# Editing a minibinder against a Rap1a immunity protein domain

The starting design was a 94-residue helical minibinder that rested its second and fourth helices against the target, a Rap1a immunity protein domain-containing protein from Methylophaga thiooxydans. All structures and binding changes here came from computational prediction, and none was measured.

Target sequence: MFKSSLVFIGVLYVSHSATLLAENKQCELIAGLTGDYYVQRLEGKTQQQLESETPSEFANLDFLRTIDLAINLAFSFSPDKTETEVEEMVFASCIKNQQ

Starting binder: NEEVEELFSMFDDASEEELLDVAYEVYRRIRKAFKENPSLELAEEVRRHIDEAIEKLRKRSGNPELVEIIEEYLKLLLFIQEQRVEQEEERRRQ

This is the structural model for those sequences.
Amino acid sequence: MFKSSLVFIGVLYVSHSATLLAENKQCELIAGLTGDYYVQRLEGKTQQQLESETPSEFANLDFLRTIDLAINLAFSFSPDKTETEVEEMVFASCIKNQQ
Amino acid sequence: NEEVEELFSMFDDASEEELLDVAYEVYRRIRKAFKENPSLELAEEVRRHIDEAIEKLRKRSGNPELVEIIEEYLKLLLFIQEQRVEQEEERRRQ
């Protein structure tokens, strides 16, 4: 039923992602984490619950900052967005900030 | 699974300086695999590979703090993906 639409969207997404993969793996990580946390928000988890699931003993400041950012971003979006829309918006913003 | 085994084998050749970059790459690729095929079977396979990879790194690495960080990256990935798989199964039952 949605084969044409899904194939069209998938081809466009894969093409853009493949072009940037080697240089932008951190932006993909941030976008993916945000999307994952956003879905959990939609399922009813609070920001406090998600923060409590982050081990407090993480020593890598860059990873800790990435987690904090992803959770905050996940709660900043209007809940009418899809996971894919959130991920694409976060990825695009991350790439733009790196230029 | 051959694809998952190949991904975790990237740790075998990585220098200590490359370990975190490898962990990012493994995280990203496994996350993509779950998006394409969300299954508890994949989650069980990934858990076994995480345990094996961390065991190998602990035996050879001179930096146990780095290994602990990598373990935390990979365990967070799996935890999140397992929750998403469980949610998908509940939706199918409705």

On helix 2, the binder's Tyr24 and Tyr27 lay against target Leu29, while its Arg28, Arg31 and Lys35 formed salt bridges with acidic target residues. On helix 4, binder Tyr73 and Leu76 met target Phe63, and binder Ile80, Gln81 and Arg84 gathered around target Asp36. Each mutant was compared with the parent sequence, meaning the best design up to that point.

## E25Y and K35S

The predicted change in binding for E25Y with K35S was essentially nil, so the parent sequence stayed. Binder Glu25 had only grazed target Lys25, and tyrosine found no lasting partner. Ser35 gave up the lysine's salt bridge to target Glu87. The binder shifted, gaining contacts around target Lys25, which may have offset the loss.

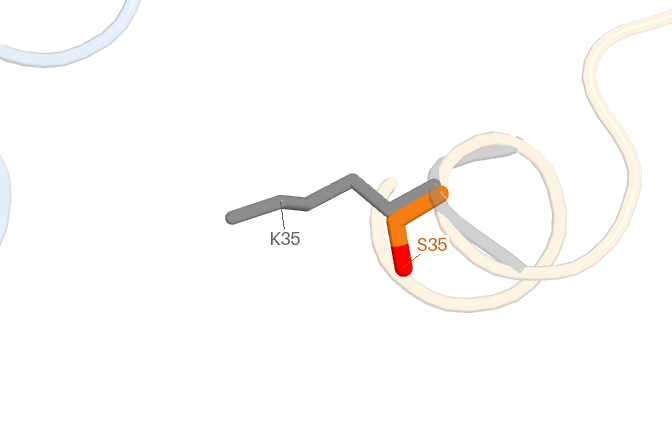
K35S, with the old binder laid onto the new pose and no target residue near enough to draw; in the close-ups, old side chains are gray, new ones orange and target residues blue. Only one of the repeated predictions is pictured each time, with dashes for its possible hydrogen bonds; the description keeps to bonds found in a majority of the models.

## K35M and R91A

The K35M and R91A mutant, set against the parent sequence, was a weaker predicted binder and was dropped. Methionine could not keep the salt bridge to target Glu87, and binder Arg91 had only brushed target Glu43. No reliable pose emerged. Since the previous mutant had tolerated losing that bridge, its loss alone seemed an insufficient explanation.

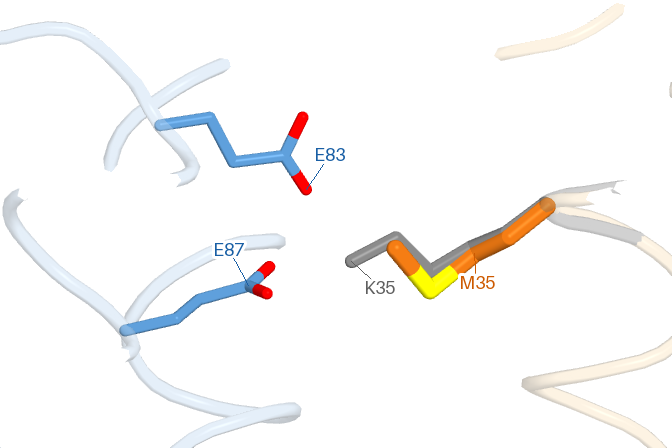
K35M laid onto the earlier design's pose, near target Glu83 and Glu87.

## L76A and F79H

In the model, L76A and F79H made the binder stickier toward the target, and this became the parent sequence. Binder Phe79 had hardly reached target Glu53, whereas histidine hydrogen-bonded to its backbone and leaned on Pro55. A ring with polar nitrogens plausibly suited that backbone better. Binder Ala76 kept target Phe63 and met Phe58 but lost Ile67. Neither edit was tested alone.

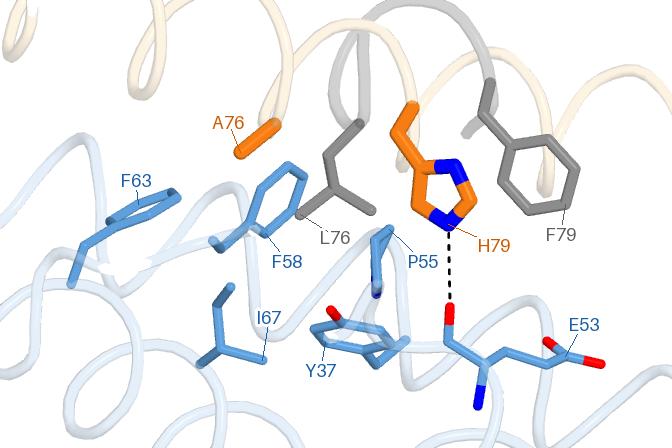
L76A and F79H among target Tyr37, Glu53, Pro55, Phe58, Phe63 and Ile67.

## S39T and Q87N

Under S39T and Q87N, predicted affinity moved downward, and neither was kept. Binder position 39, in a loop, had no stable target contact either way. Binder Gln87 had rested against target Glu43 and Lys45, while the shorter asparagine only hydrogen-bonded to Glu43. That bond may not have repaid the lost packing, which extended to binder Leu77 and Arg84.

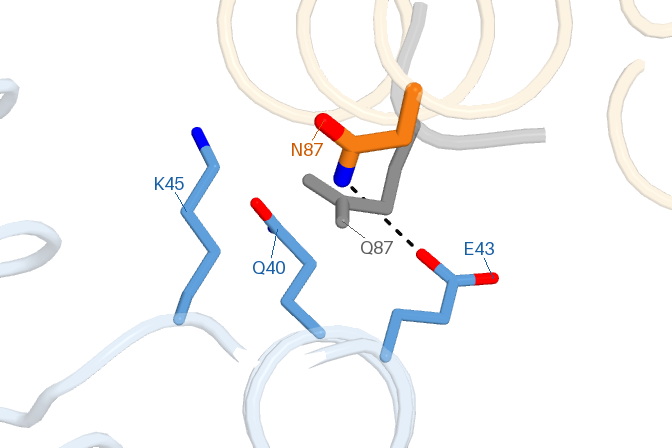
Q87N beside target Gln40, Glu43 and Lys45.

## L20W and R84Y

Following L20W and R84Y, the target was predicted to be bound far worse, and the mutant was discarded. Binder Leu20 had made no lasting contact, but Arg84 had lain against target Val39 and formed salt bridges with Asp36 and Glu83. The mutant could not be placed with confidence. Losing a positive charge beside those acids was a likely cause, though the bulky tryptophan may have contributed.

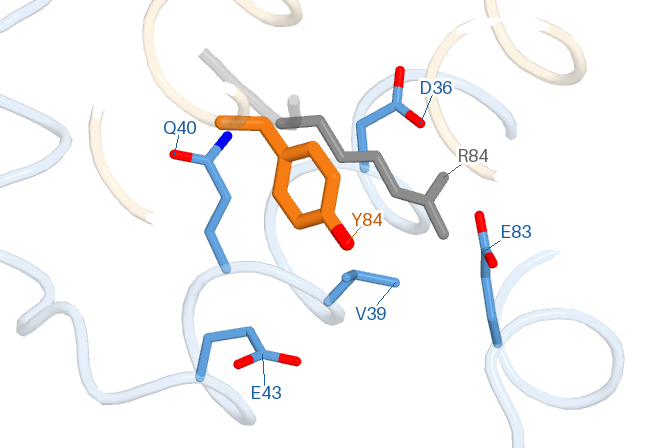
R84Y with target Asp36, Val39, Glu43 and Glu83.

## L77N and I80F

With L77N and I80F, the modelled interaction was disfavoured, leaving the parent sequence in place. Binder Leu77 had touched target Leu29, Leu33 and Phe63, and polar asparagine held none of them. Binder Phe80 kept the isoleucine's contacts with target Asp36 and Tyr37 and added Leu33. The larger ring apparently could not make up for the hydrophobic packing lost at position 77.

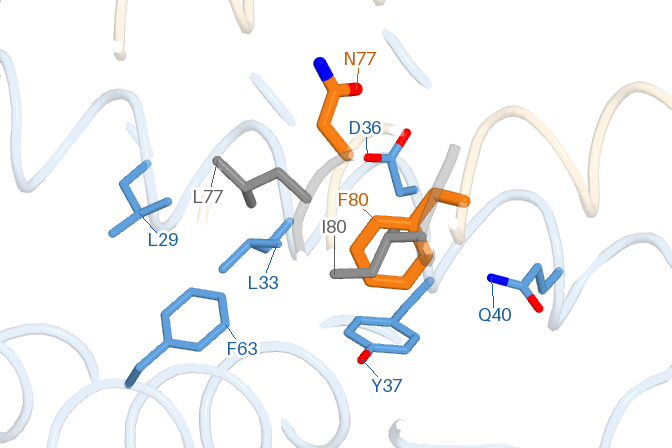
I80F and L77N facing target Leu29, Leu33, Asp36, Tyr37 and Phe63.

## L20I and Y24Q

For L20I with Y24Q, the computed change in binding was a decrease, and both were left behind. Binder position 20 still had no firm partner. Binder Tyr24 had covered target Lys25 and Leu29 and hydrogen-bonded to Gln26, whereas glutamine only bonded to the Lys25 backbone. Binder Tyr27 also lost target Leu29, suggesting that this end of the interface missed a nonpolar surface.

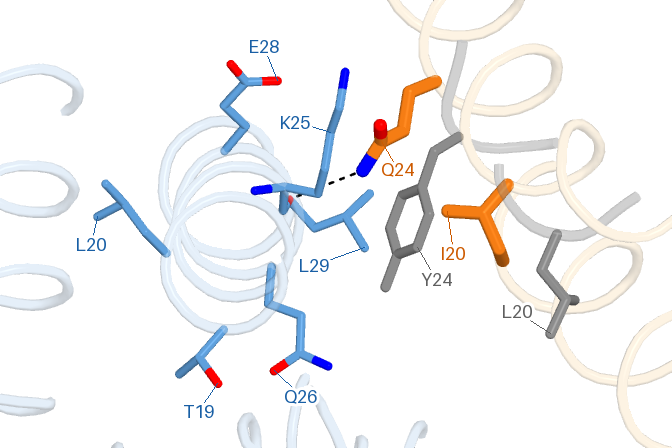
Y24Q and L20I near target Lys25, Gln26, Glu28 and Leu29.

## E72R and Q81N

The E72R and Q81N mutant was predicted to be a far weaker binder than the parent sequence and was not carried forward. Binder Glu72 had hydrogen-bonded to the backbone of target Ala59 and Asn60, and binder Gln81 to target Asp36. No trustworthy pose was found. Arginine cannot accept hydrogen bonds from backbone NH groups as glutamate can, and asparagine may have fallen short of Asp36.

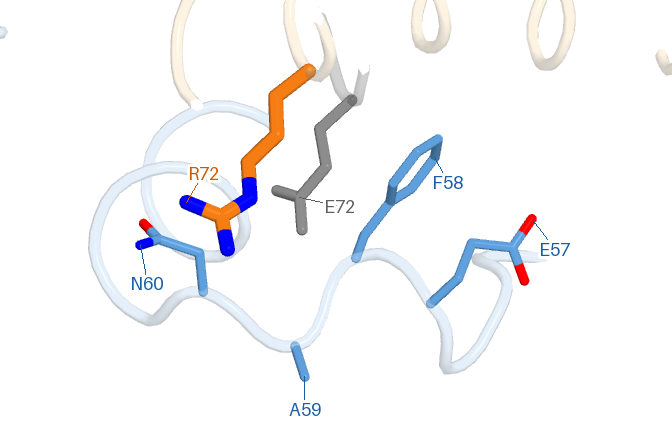
E72R at the target loop of Glu57, Phe58, Ala59 and Asn60.

## R31N and I69L

R31N and I69L rendered the binder much less sticky in the model, so the parent sequence stood. Binder Arg31 had hydrogen-bonded to the backbone of target Gly32 and formed salt bridges with Asp36, Glu83 and Glu87. Binder Ile69 had only skimmed target Asn60. Asparagine would forfeit those bridges, but without a dependable pose the drop could not be assigned to either edit.

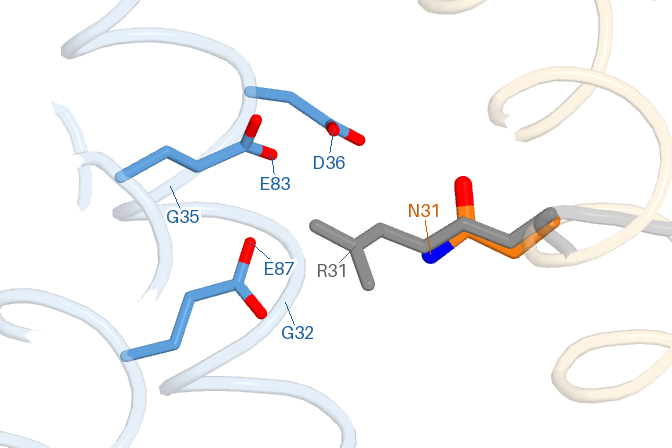
R31N laid onto the earlier design's pose, by target Gly32, Asp36, Glu83 and Glu87.

## Y73F and L77P

Under Y73F and L77P, computed affinity fell, and the pair was set aside. Binder Phe73 kept target Leu29 but lost the tyrosine's contact with Phe63, and Pro77 retained none of the leucine's packing. The binder moved, and its Gln81 and Arg84 lost their polar links to target Asp36. Proline lacks the backbone NH that a helix needs, so distortion of helix 4 was a reasonable suspicion.

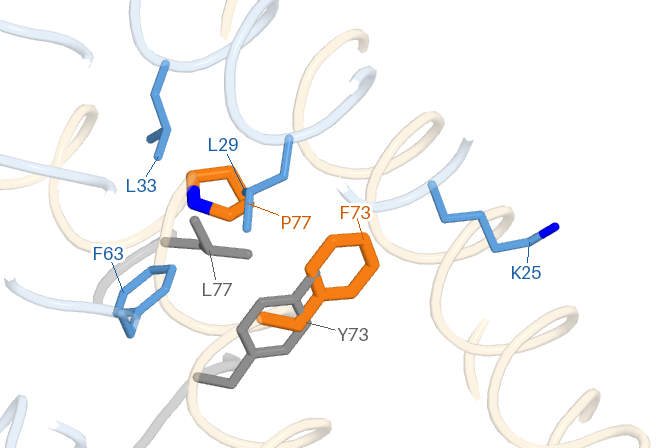
Y73F and L77P opposite target Lys25, Leu29, Leu33 and Phe63.

## D21E and E72W

After D21E and E72W, the model had the target bound worse than by the parent sequence, which was retained. The longer binder Glu21 settled against target Lys25, which aspartate had scarcely reached. Binder Trp72 lay on target Glu57 and Phe58 but lost the glutamate's backbone hydrogen bonds to Ala59 and Asn60. As with E72R, this suggested that the loop preferred a hydrogen-bond acceptor.

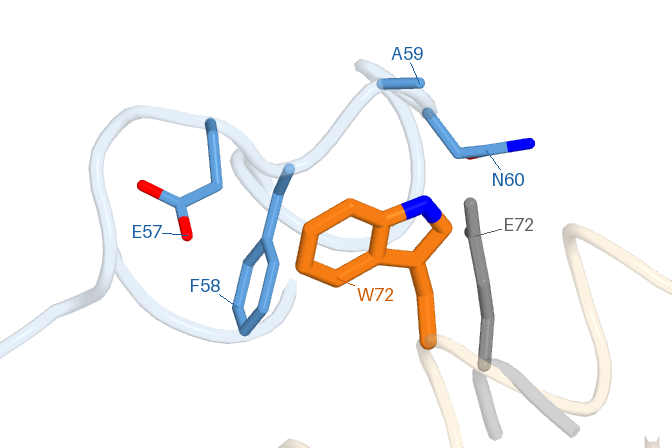
E72W against target Glu57, Phe58, Ala59 and Asn60.

## Q83D and R84Y

In the Q83D and R84Y mutant, predicted interaction with the target was strongly disfavoured, and the edits were rejected. Binder Gln83 had hydrogen-bonded to target Glu53, which aspartate would tend to repel. Tyr84 again removed the arginine that paired with target Asp36 and Glu83, and again no reliable pose appeared. The repeat pointed toward a need for Arg84, although R84Y was never tried alone.

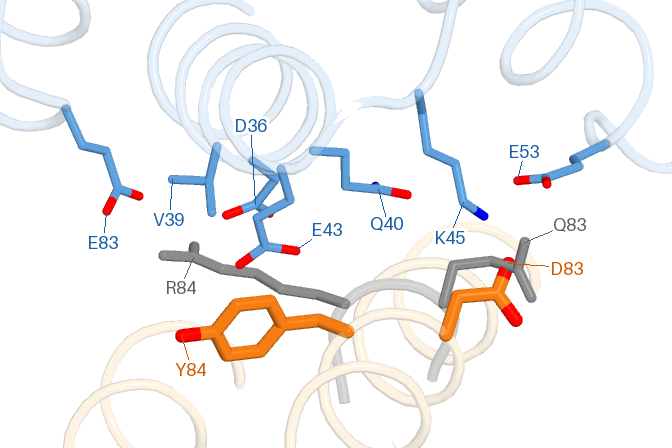
R84Y and Q83D with target Asp36, Val39, Glu43, Glu53 and Glu83.

## Y24I and R31L

The predicted effect of Y24I with R31L was an increase in binding, giving a new parent sequence. Binder Ile24 lay against target Lys25 and Glu28, giving up the tyrosine's contacts with Gln26 and Leu29. Leu31 lost the arginine's salt bridges and only grazed target Asp36 and Glu83. The pose shifted, bringing binder Leu20 onto target Lys25 and binder Tyr27 onto target Leu33 and Asp36, while binder Leu77 left target Leu29 and Phe63.

Arg31's charge was therefore dispensable here, and the new seating may have explained the gain. Leucine also favours a helix more than asparagine does, and isoleucine offers nonpolar surface that glutamine lacks, which could account for the contrast with R31N and Y24Q.

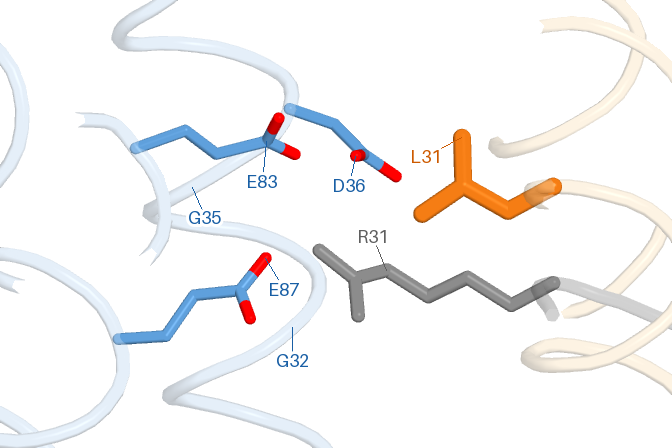
R31L near target Gly32, Asp36, Glu83 and Glu87.

## L66I and E68S

Set against the new parent sequence, the L66I and E68S mutant was a far weaker binder in the prediction and was abandoned. Binder Leu66 had no stable target contact, while Glu68 had touched and hydrogen-bonded to target Asn60. The mutant's placement was uncertain. Serine may have been too short to hold that loop, or the branched isoleucine may have disturbed the binder's own packing.

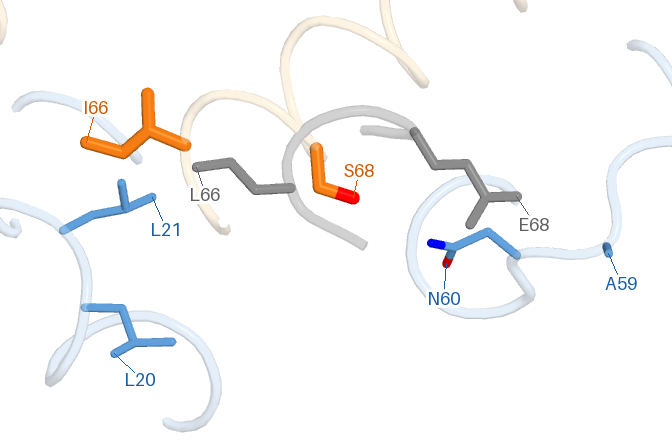
E68S and L66I with target Leu20, Leu21, Ala59 and Asn60.

## E25D and A76L

According to the model, E25D and A76L made the binder much stickier, and both entered the parent sequence. Binder position 25 had no lasting target contact before or after. The restored Leu76 kept alanine's contacts with target Phe58 and Phe63 and reached Ile67 again, while binder Ile69 gained target Phe63. Fuller occupation of this hydrophobic patch was the likeliest explanation, though E25D was not tested separately. It also hinted that the earlier gain had owed more to F79H than to L76A.

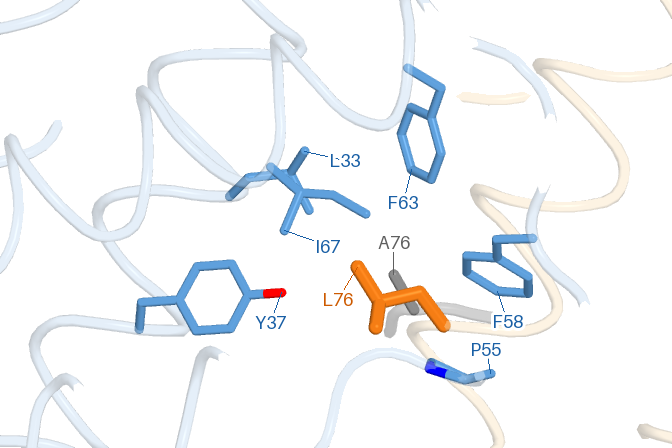
A76L among target Leu33, Tyr37, Pro55, Phe58, Phe63 and Ile67.

## Y27W and E72K

Under Y27W and E72K, predicted affinity dropped sharply, and the parent sequence was kept. Binder Tyr27 had lain against target Leu33 and hydrogen-bonded to Asp36 with a hydroxyl that tryptophan lacks. Binder Glu72 had rested on target Phe58 and Phe63 while bonding to the Ala59 and Asn60 backbone, and lysine could not accept such bonds. No credible pose resulted, leaving either edit as a possible cause.

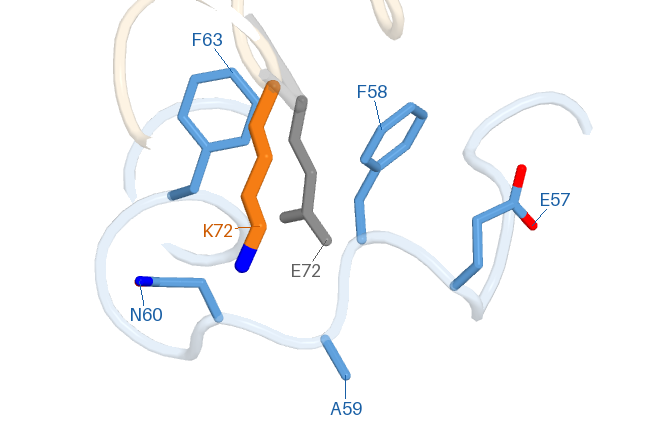
E72K beside target Glu57, Phe58, Ala59, Asn60 and Phe63.

## The final design and what the target wants

The best design overall came from the E25D and A76L mutant. It differed from the start by Y24I, E25D, R31L and F79H, with position 76 back at leucine. It was predicted to bind far better than the starting design, through a confidently modelled interface.

Final binder: NEEVEELFSMFDDASEEELLDVAIDVYRRILKAFKENPSLELAEEVRRHIDEAIEKLRKRSGNPELVEIIEEYLKLLLHIQEQRVEQEEERRRQ

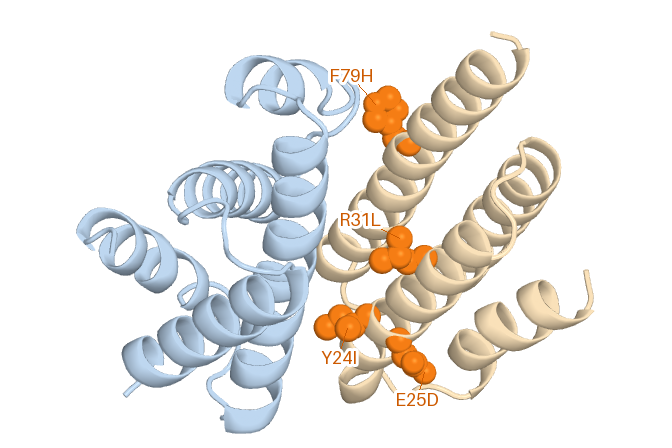
The final complex, with the target pale blue, the binder pale orange and side chains that differ from the start as orange spheres.

The predictions favoured hydrophobic cover for the target's Leu29, Leu33, Phe58, Phe63 and Ile67, supplied on helix 4 by binder Ile69, Tyr73 and Leu76. On helix 2, they favoured nonpolar Ile24 against target Lys25 and Leu29, together with Leu31, and Tyr27 spanning target Leu33 and Asp36.

Around that core, they favoured specific polar partners: binder Glu68 and Glu72 for the target's Ala59 and Asn60, binder His79 for the target Glu53 backbone, and binder Arg84 for the nearby acids, which in the final pose meant target Glu43. The starting salt bridges from binder Arg31 and Lys35 could be given up.

The predictions argued against positive or bulky aromatic side chains at binder position 72, serine at 68, tyrosine at 84, asparagine or proline at 77, and short polar replacements at 31. Because every mutant paired its edits, these preferences remained inferences, best supported where different mutants agreed.